# Mutating a nanobody against a phage tail assembly chaperone

The target is a phage tail assembly chaperone from Nitrosomonas, or possibly one domain of it.

Target sequence: MAFKIAKNPTFKSRVEVDTPNHKGGHDRSTFMAEFSRTTVQELEELRKVPQADVMRRKLVGWDEFNGDDNQPVEYNEDTLEALISVPEALLGLTNAFWGSVVKGREKN

Starting nanobody, numbered sequentially rather than by an antibody scheme: EVQLLESGGGEVQPGGSLRLSCAASGFTVSKYQVSWYRQAPGKQREWVSIIASDGSTIYAESVKGRFTISRDNAKNTLYLQMSSLRAEDTAVYYCARTTLRITPQNPPGMQYYWGQGTLVTVKP

The two are predicted to dock like this:
């Protein structure tokens, strides 16, 4: 059986996660997040909810995000919840999402 | 050291019930996100249910309304109450702790702790 259409409009954005270190500075880690595209009406709704809920709605995948064994971390609801529960990660995701949406420059 | 030990699996008829237990040591269950996964023969391991540190719960659509995740903080134990079991629920069930590890390495890491698993067989 042939499939006709499988399109999921998304965009990718680099996430920077800055973690305080023991020397009074920060260490930076990055990965690529994949977000679903958002209408103007949905953006107004998203401004009114906690950022964790924005990520539950809009974060749909990631790349360049590996576990301790250097294998890709599977995107699923368990790994999503683990990721957004960490303040530094949630902040990085929030900055990546809103930065991309506000700029309006994402072509994909 | 973190250890997770599942028990309570067995054979059951369709429509039956089982309660799985996961005894945790080396960490306090109530302070972490803990979850159940399952792996049916020939399939990839899939998440089933999650309980967050704040007590909120999430279920995969396929088990919603039939399975209940819970924990007993005094016993440091995670549970999965399964009811209305179906043949497609046959799998090895694992409890897990999935934690984002942020280190100087790039990218960030995800750390998984798995139990050994307990087999649930629902007879056709």
């Amino acid at each position: 059986m042939a499939f006709k259409i499988a399109k999921n409009p998304t965009f990718k954005s680099r996430v920077e996660v800055d973690t305080p270190n023991h020397k009074g500075g920060h260490d930076r880690s990055t990965f690529m997040a994949e977000f679903s595209r958002t209408t103007v009406q949905e953006l107004e709704e998203l401004r009114k909810v906690p950022q964790a809920d924005v990520m539950r709605r809009k974060l749909v995948g990631w790349d360049e995000f590996n576990g301790d064994d250097n294998q890709p971390v599977e995107y699923n609801e368990d790994t999503l919840e683990a990721l957004i529960s960490v303040p530094e990660a949630l902040l990085g995701l929030t900055n990546a999402f809103w930065g991309s949406v506000v700029k309006g420059r994402e072509k994909n | 050291e973190v250890q997770l030990l599942e028990s309570g699996g067995g054979e059951v008829q369709p429509g039956g019930s089982l309660r799985l237990s996961c005894a945790a040591s080396g960490f306090t269950v109530s302070k972490y996100q803990v979850s159940w996964y399952r792996q049916a023969p020939g399939k990839q391991r899939e998440w089933v249910s999650i309980i967050a540190s704040d007590g909120s719960t999430i279920y995969a659509e396929s088990v919603k309304g039939r399975f209940t995740i819970s924990r007993d903080n005094a016993k440091n134990t995670l549970y999965l109450q399964m009811s209305s079991l179906r043949a497609e629920d046959t799998a090895v069930y694992y409890c897990a702790r999935t934690t984002l590890r942020i280190t100087p390495q790039n990218p960030p890491g995800m750390q998984y702790y798995w139990g050994q698993g307990t087999l649930v067989t629902v007879k056709p």

All structures and changes in binding described here are computed predictions, not laboratory measurements.

Step 1. Following L100->D in CDR3, the complex is predicted to be far less stable. The binder's leucine rests against target F65, L83 and V86, a thoroughly hydrophobic patch, and with aspartate the binder can no longer be placed reliably. The likely trouble is that a carboxylate would have to shed its water there with no polar partner in return. The starting sequence remains the working design.

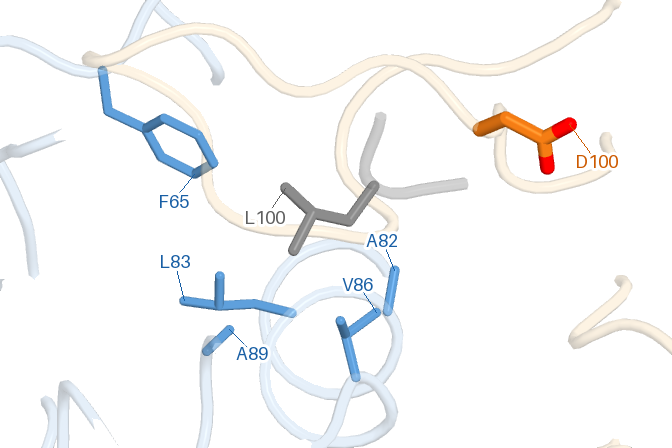
L100->D laid onto the earlier design's pose, with the old side chain gray, the new one orange, and target F65, A82, L83, V86 and A89 blue. Throughout, dashed lines are the polar contacts of just the one model drawn; the text counts only contacts that most of the models share.

Step 2. Binding-wise, the G109->K variant is predicted to be improved. This CDR3 glycine only grazes target F65 and N66, whereas lysine lies against G67 and hydrogen-bonds to N70 in the same target loop. Next door, binder M110 gains a main-chain hydrogen bond with target N66, and binder I102 picks up target V17. A side chain here seems to help seat CDR3 along the loop. K109 joins the working design.

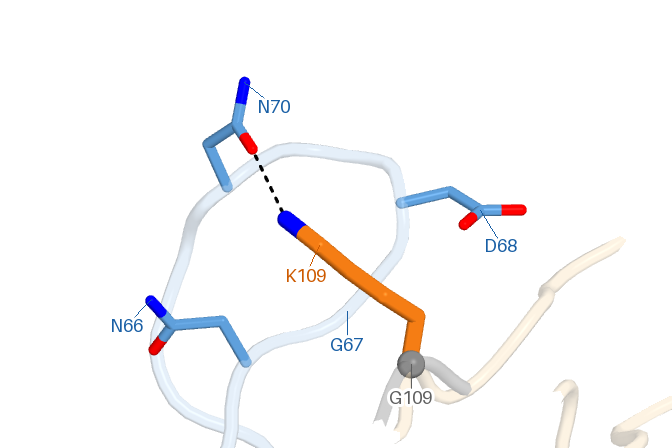
G109->K with target N66, G67, D68 and N70.

Step 3. The variant with both N106->Q and P108->Y in CDR3 is expected to bind much less strongly. Binder N106 only brushes target S29, and glutamine finds no lasting partner. Binder P108 sits against S29 and F31 on a target strand; tyrosine hydrogen-bonds to S29 but reaches V17, L83 and V86, and the binder docks differently. The larger ring may not fit the original arrangement, although the mutations cannot be judged separately here. Neither is kept.

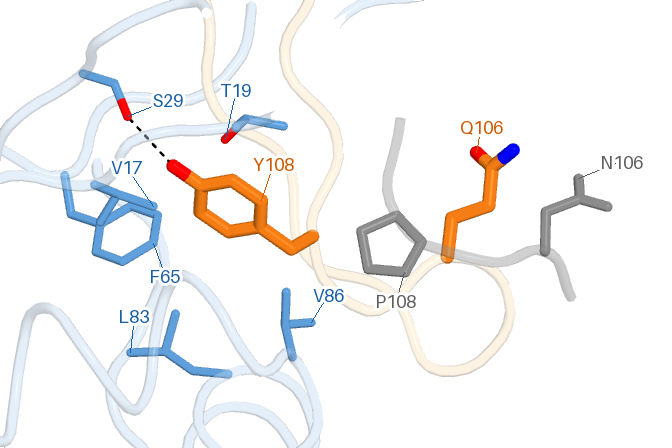
P108->Y and N106->Q, with the old binder laid onto the new pose, and target V17, T19, S29, F65, L83 and V86.

Step 4. After M110->H in CDR3, the binder is predicted to bind far more loosely. The methionine side chain nestles among target F65, V73, T79 and A82, while its backbone hydrogen-bonds to those of target N66 and D68. With histidine, no dependable binding mode emerges. A rigid, polar ring is presumably a poor substitute for a flexible thioether in this largely apolar pocket, and M110 stays.

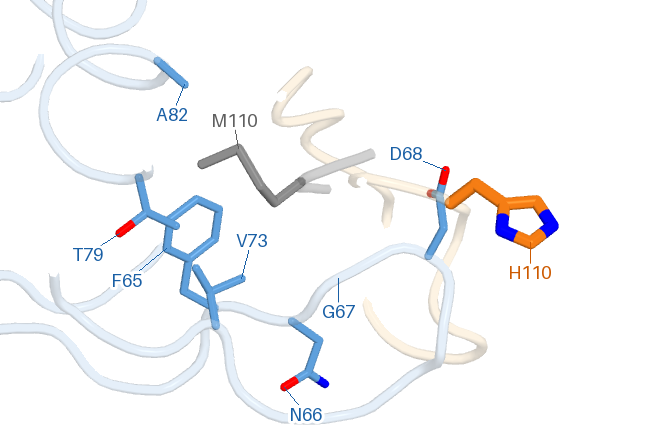
M110->H laid onto the earlier design's pose, with target F65, N66, G67, D68, V73, T79 and A82.

Step 5. Carrying L100->V and R101->Y in CDR3, the binder has weaker predicted binding than the working design. Valine keeps target L83 and V86 and adds A82, but loses F65. The arginine has only a glancing contact with target D68, and tyrosine makes no consistent contact. Binder I102 gains target V86, evidently without compensating. Either the shorter reach at 100 or the loss of positive charge near an acidic loop could be responsible. Both mutations are dropped.

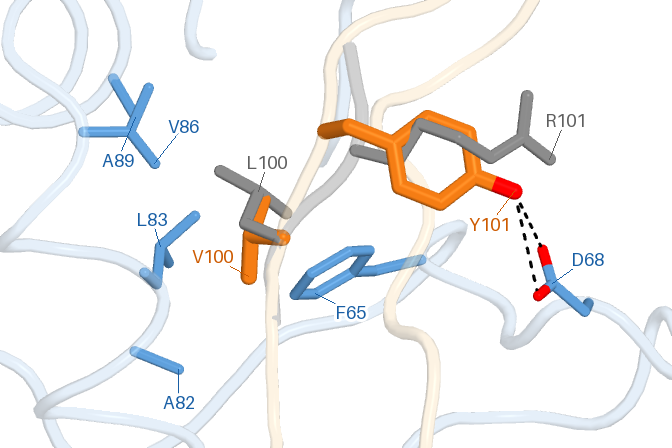
L100->V and R101->Y with target F65, D68, A82, L83, V86 and A89.

Step 6. Relative to the working design, P108->G is predicted to bind far worse. The proline's packing against target S29 and F31 disappears, the binder shifts to another pose, and glycine merely skims target V86. This mutation removes a contact surface and swaps the most constrained backbone for the most flexible, so proline plausibly both shapes CDR3 and fits the target. P108 is retained.

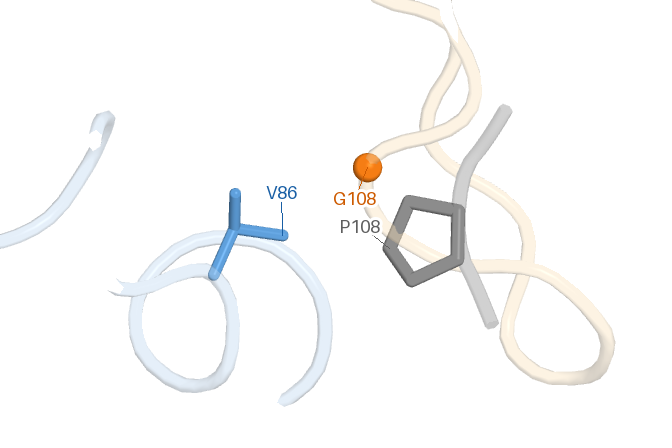
P108->G, with the old binder laid onto the new pose, and target V86.

Step 7. Following P104->N, the modelled complex is about equally stable. This CDR3 proline leans on target D27, and asparagine does the same. The contact apparently needs no particular shape, nor does the loop seem to depend on a ring at this point. With nothing clearly gained, the working design keeps P104.

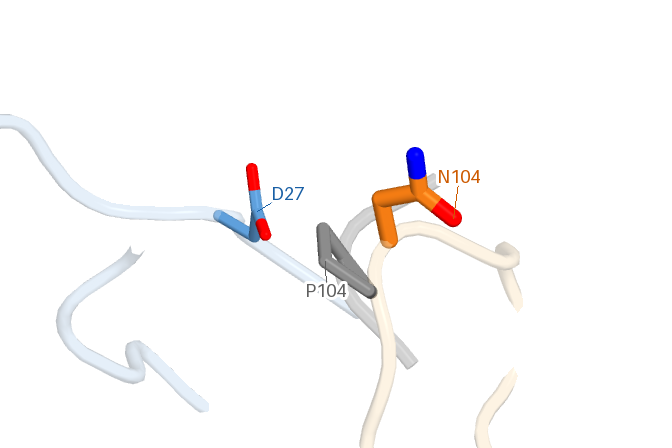
P104->N with target D27.

Step 8. In terms of predicted binding, the P108->N variant is impaired. Asparagine stays against target S29, hydrogen-bonds to it and touches V17, but gives up F31. The disturbance spreads along CDR3: binder I102 moves from target V17 to V86, binder P104 leaves target D27, and binder M110 loses its backbone bond to target N66. A new hydrogen bond seems not to make up for proline's fit and stiffness, so P108 stays.

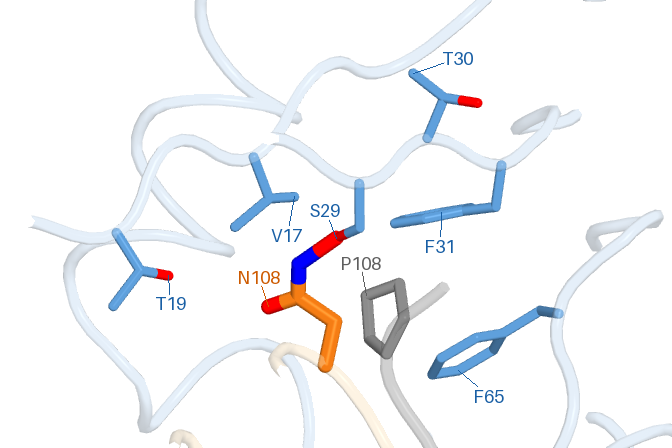
P108->N with target V17, T19, S29, T30, F31 and F65.

Step 9. The M110->F variant is expected to bind much less strongly. Phenylalanine preserves the backbone bonds to target N66 and D68 and still meets F65, V73 and T79, while trading A82 for W62. Meanwhile binder P108 comes off target F31. These modest changes only partly explain so large a penalty, but they suggest that the bulky ring nudges CDR3 out of place. Hydrophobicity alone appears insufficient, and the mutation is discarded.

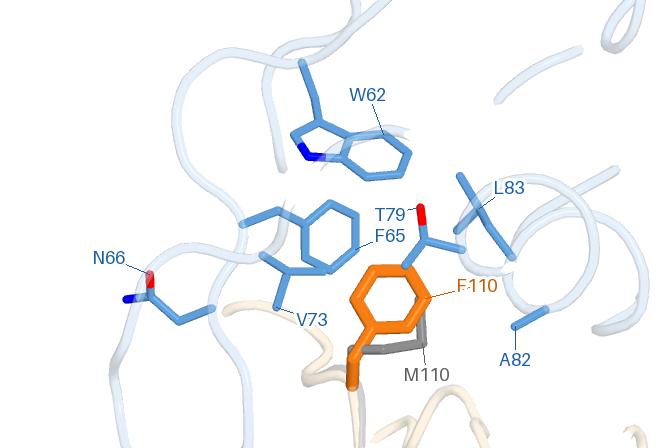
M110->F with target W62, F65, N66, V73, T79, A82 and L83.

Step 10. After M110->N, the computed binding is far looser. Where methionine fills the space among target F65, V73, T79 and A82, the asparagine variant has no trustworthy pose from which to read contacts. A short amide would probably leave the pocket underfilled and bury polar atoms in it. The working design is unchanged.

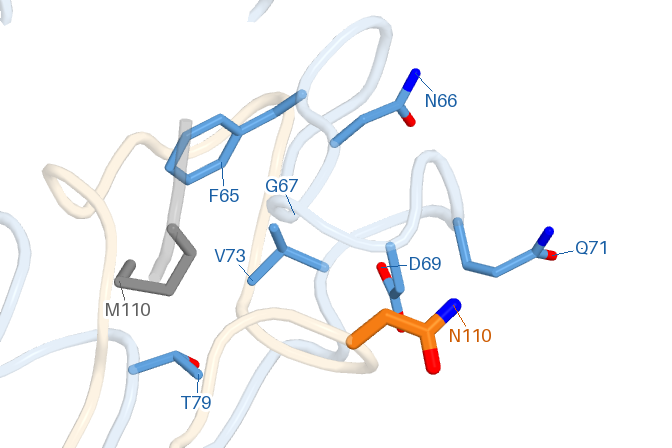
M110->N laid onto the earlier design's pose, with target F65, N66, G67, D69, Q71, V73 and T79.

Step 11. Carrying M110->Q, the binder falls far below the working design in predicted binding. Again its position on the target becomes uncertain. Glutamine is close to methionine in length and flexibility, which suggests that reach is not enough: the pocket around target F65 and V73 also needs an apolar tip. Methionine remains.

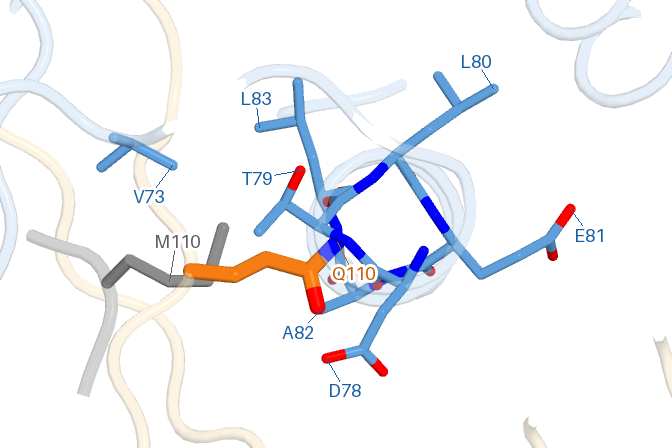
M110->Q laid onto the earlier design's pose, with target V73, D78, T79, L80, E81, A82 and L83.

Step 12. Compared with the working design, L100->M is expected to bind far worse. Leucine's contacts with target F65, L83 and V86 give way to a complex with no well-defined arrangement. Since methionine is also hydrophobic, shape is the likelier issue, with the patch preferring a compact, forked side chain to a long, unbranched one. L100 is kept.

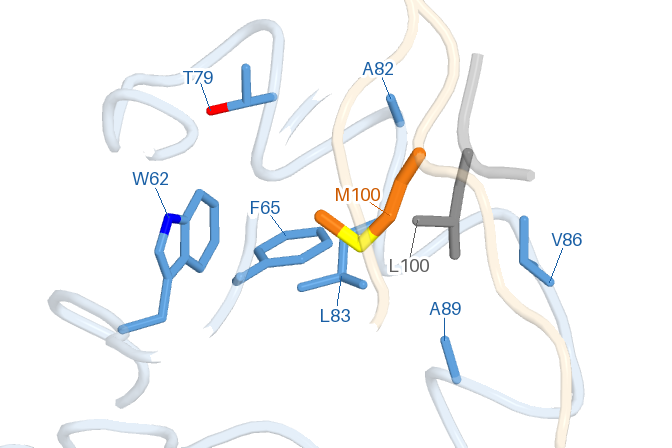
L100->M laid onto the earlier design's pose, with target W62, F65, T79, A82, L83, V86 and A89.

Step 13. Following A52->K and S53->P in CDR2, the complex is predicted to be more stable. Neither original residue engages the target consistently. Lysine now forms a salt bridge with E81 on a target helix, although it also approaches the like-charged target R56. Proline stays clear of the target but might stiffen CDR2. The salt bridge is the visible gain, yet neither mutation is tested alone, so the credit belongs to the pair. Both enter the working design.

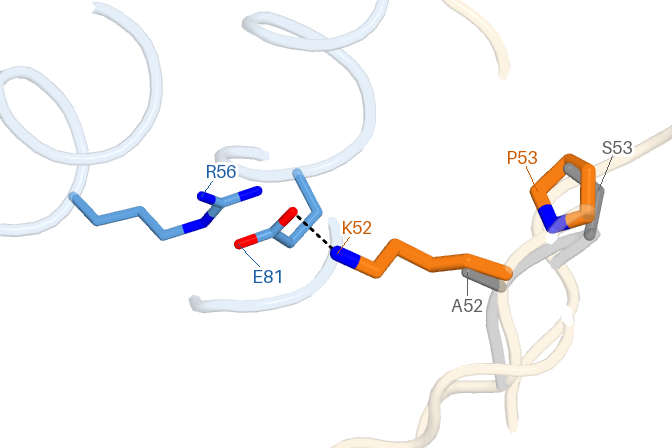
A52->K and S53->P with target R56 and E81.

Step 14. Binding-wise, the I50->G variant is essentially unchanged in the prediction. This CDR2 isoleucine lies against target E77 and D78, contacts that glycine cannot sustain. Binder I58 also leaves target E81, while binder S35 gains a hydrogen bond to target D78. Either that bond offsets the lost packing, or the packing contributes little. The working design keeps I50.

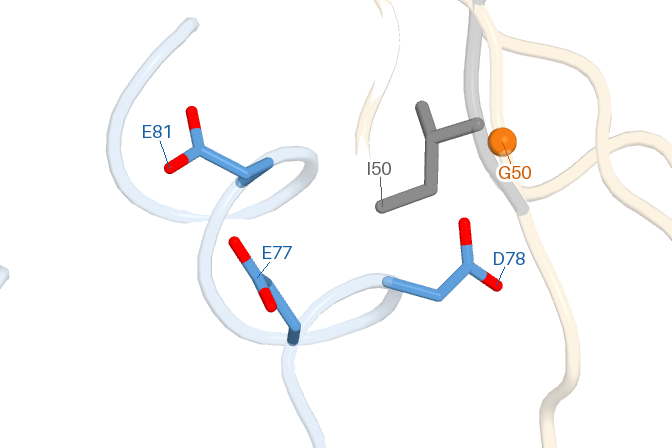
I50->G with target E77, D78 and E81.

Step 15. The N106->K variant is predicted to bind about as strongly as the working design. At this stage binder N106 hydrogen-bonds to target S29 through its backbone, and lysine does likewise, which probably explains why the side chain makes little difference. Binder Q105 settles against target D27 without evident benefit. The mutation is not carried forward.

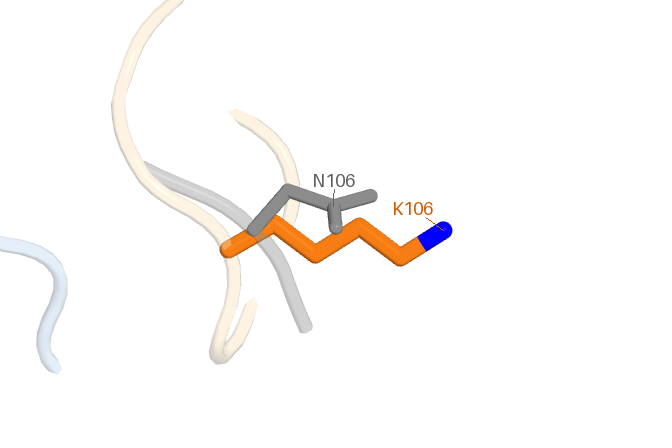
N106->K, with no target residue close enough to be drawn.

Step 16. After L100->I, the binder is expected to bind more loosely. Isoleucine retains leucine's partners, target F65, L83 and V86, and even adds A82, so the contacts alone do not explain the loss. Like valine, it branches next to the backbone, which may compromise the fit or the local loop conformation. Leucine stays.

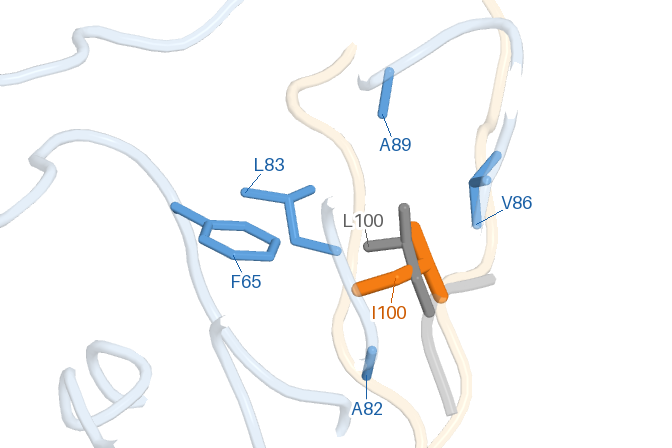
L100->I with target F65, A82, L83, V86 and A89.

Step 17. Carrying I102->L in CDR3, the binder is roughly level with the working design in predicted binding. Isoleucine rests on V17 and T19 of a target strand; leucine keeps V17 but exchanges T19 for target V86 and E88. This part of the surface seems to offer an aliphatic side chain alternative resting places of similar value. I102 is retained.

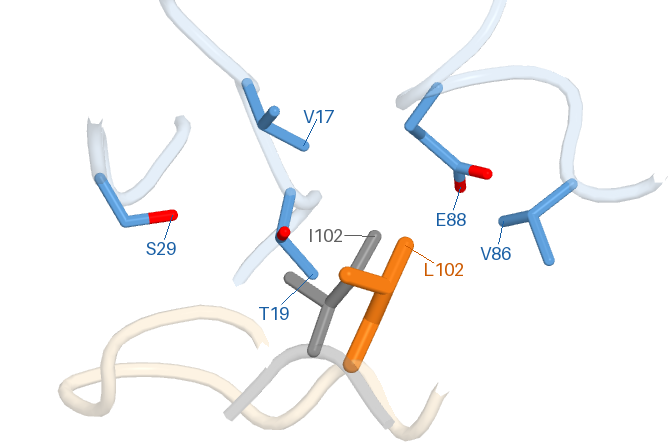
I102->L with target V17, T19, S29, V86 and E88.

Step 18. Relative to the working design, I50->R is predicted to bind far worse. Isoleucine's packing against target E77 and D78 is replaced by marginal contact with E77 and E81, with no salt bridge despite the complementary charge. Binder Q33 loses its packing against target A82, and binder I102 gains target V86. As with glycine, binder S35 gains its bond to target D78 and binder I58 leaves target E81, so those shifts are unlikely to be the cause. More plausibly, arginine is too large to sit comfortably against the helix. I50 stays.

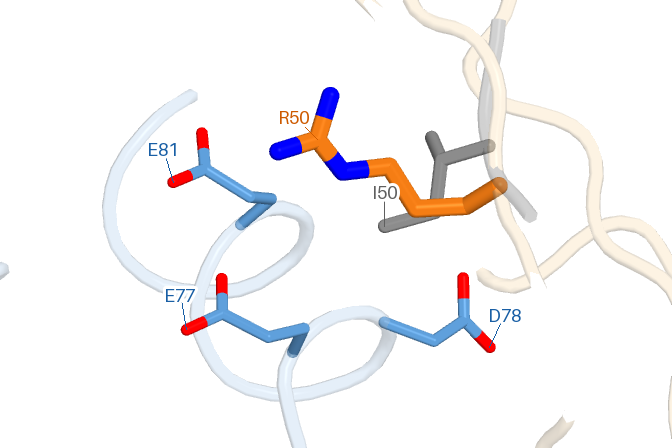
I50->R with target E77, D78 and E81.

Step 19. Following K109->Y in CDR3, the modelled complex is more stable. Lysine's contact with target G67 and hydrogen bond to N70 are replaced by tyrosine packing against D68. Binder Y112 also leaves target T79 to lie against G67 and D69, with a backbone hydrogen bond to D68. Positive charge at 109 thus appears dispensable; what lysine and tyrosine seem to share is an ability to engage CDR3 more fully with this target loop. Y109 is adopted.

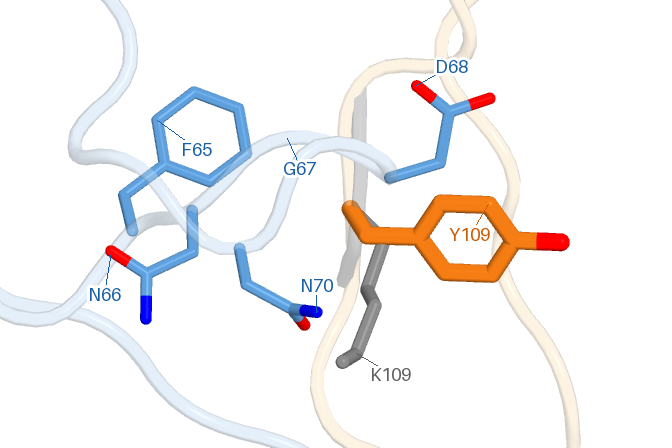
K109->Y with target F65, N66, G67, D68 and N70.

The best design overall carries A52->K, S53->P and G109->Y relative to the start. It is predicted to bind far better than the starting nanobody, and its interface is modelled with confidence.

Final sequence: EVQLLESGGGEVQPGGSLRLSCAASGFTVSKYQVSWYRQAPGKQREWVSIIKPDGSTIYAESVKGRFTISRDNAKNTLYLQMSSLRAEDTAVYYCARTTLRITPQNPPYMQYYWGQGTLVTVKP

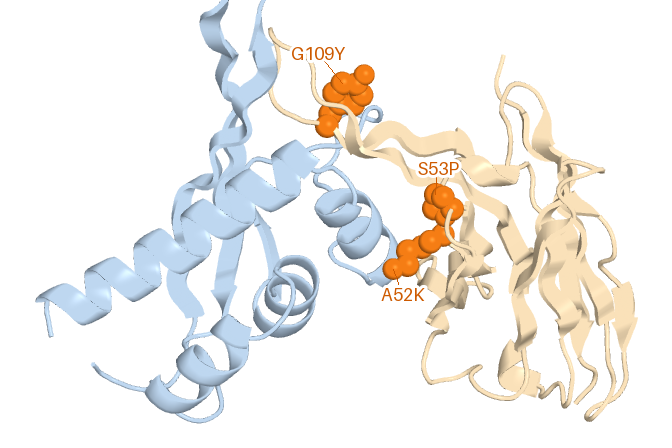
The whole final complex, with the target pale blue, the binder pale orange, and the side chains that differ from the start as orange spheres.

The predictions favor a binder whose CDR3 closely matches the target's hydrophobic surface. That means leucine at 100 against target F65, L83 and V86; proline at 108 against target S29 and F31; and methionine at 110 among target F65, V73, T79 and A82, with its backbone paired to target N66 and D68. Every replacement tried at these positions lowers predicted binding, even the conservative ones.

The predicted gains lie around that core. At binder position 109, beside the target's G67 to N70 loop, tyrosine is preferred to lysine and lysine to glycine. In CDR2, K52 and P53 are favored together, with the lysine reaching target E81. Binder Q33, Y37 and T98 hydrogen-bond to target D78 and look worth preserving, although no step tests them. There is some latitude for leucine at 102, asparagine at 104, lysine at 106 and glycine at 50, each about neutral on its own.

The changes to avoid, on these predictions, are polar or charged side chains at 100 and 110, differently shaped hydrophobic ones at those same positions, loss of the proline at 108, and arginine at 50. Positive charge near the target's acidic helix appears useful only where the side chain has the room and direction to reach a partner.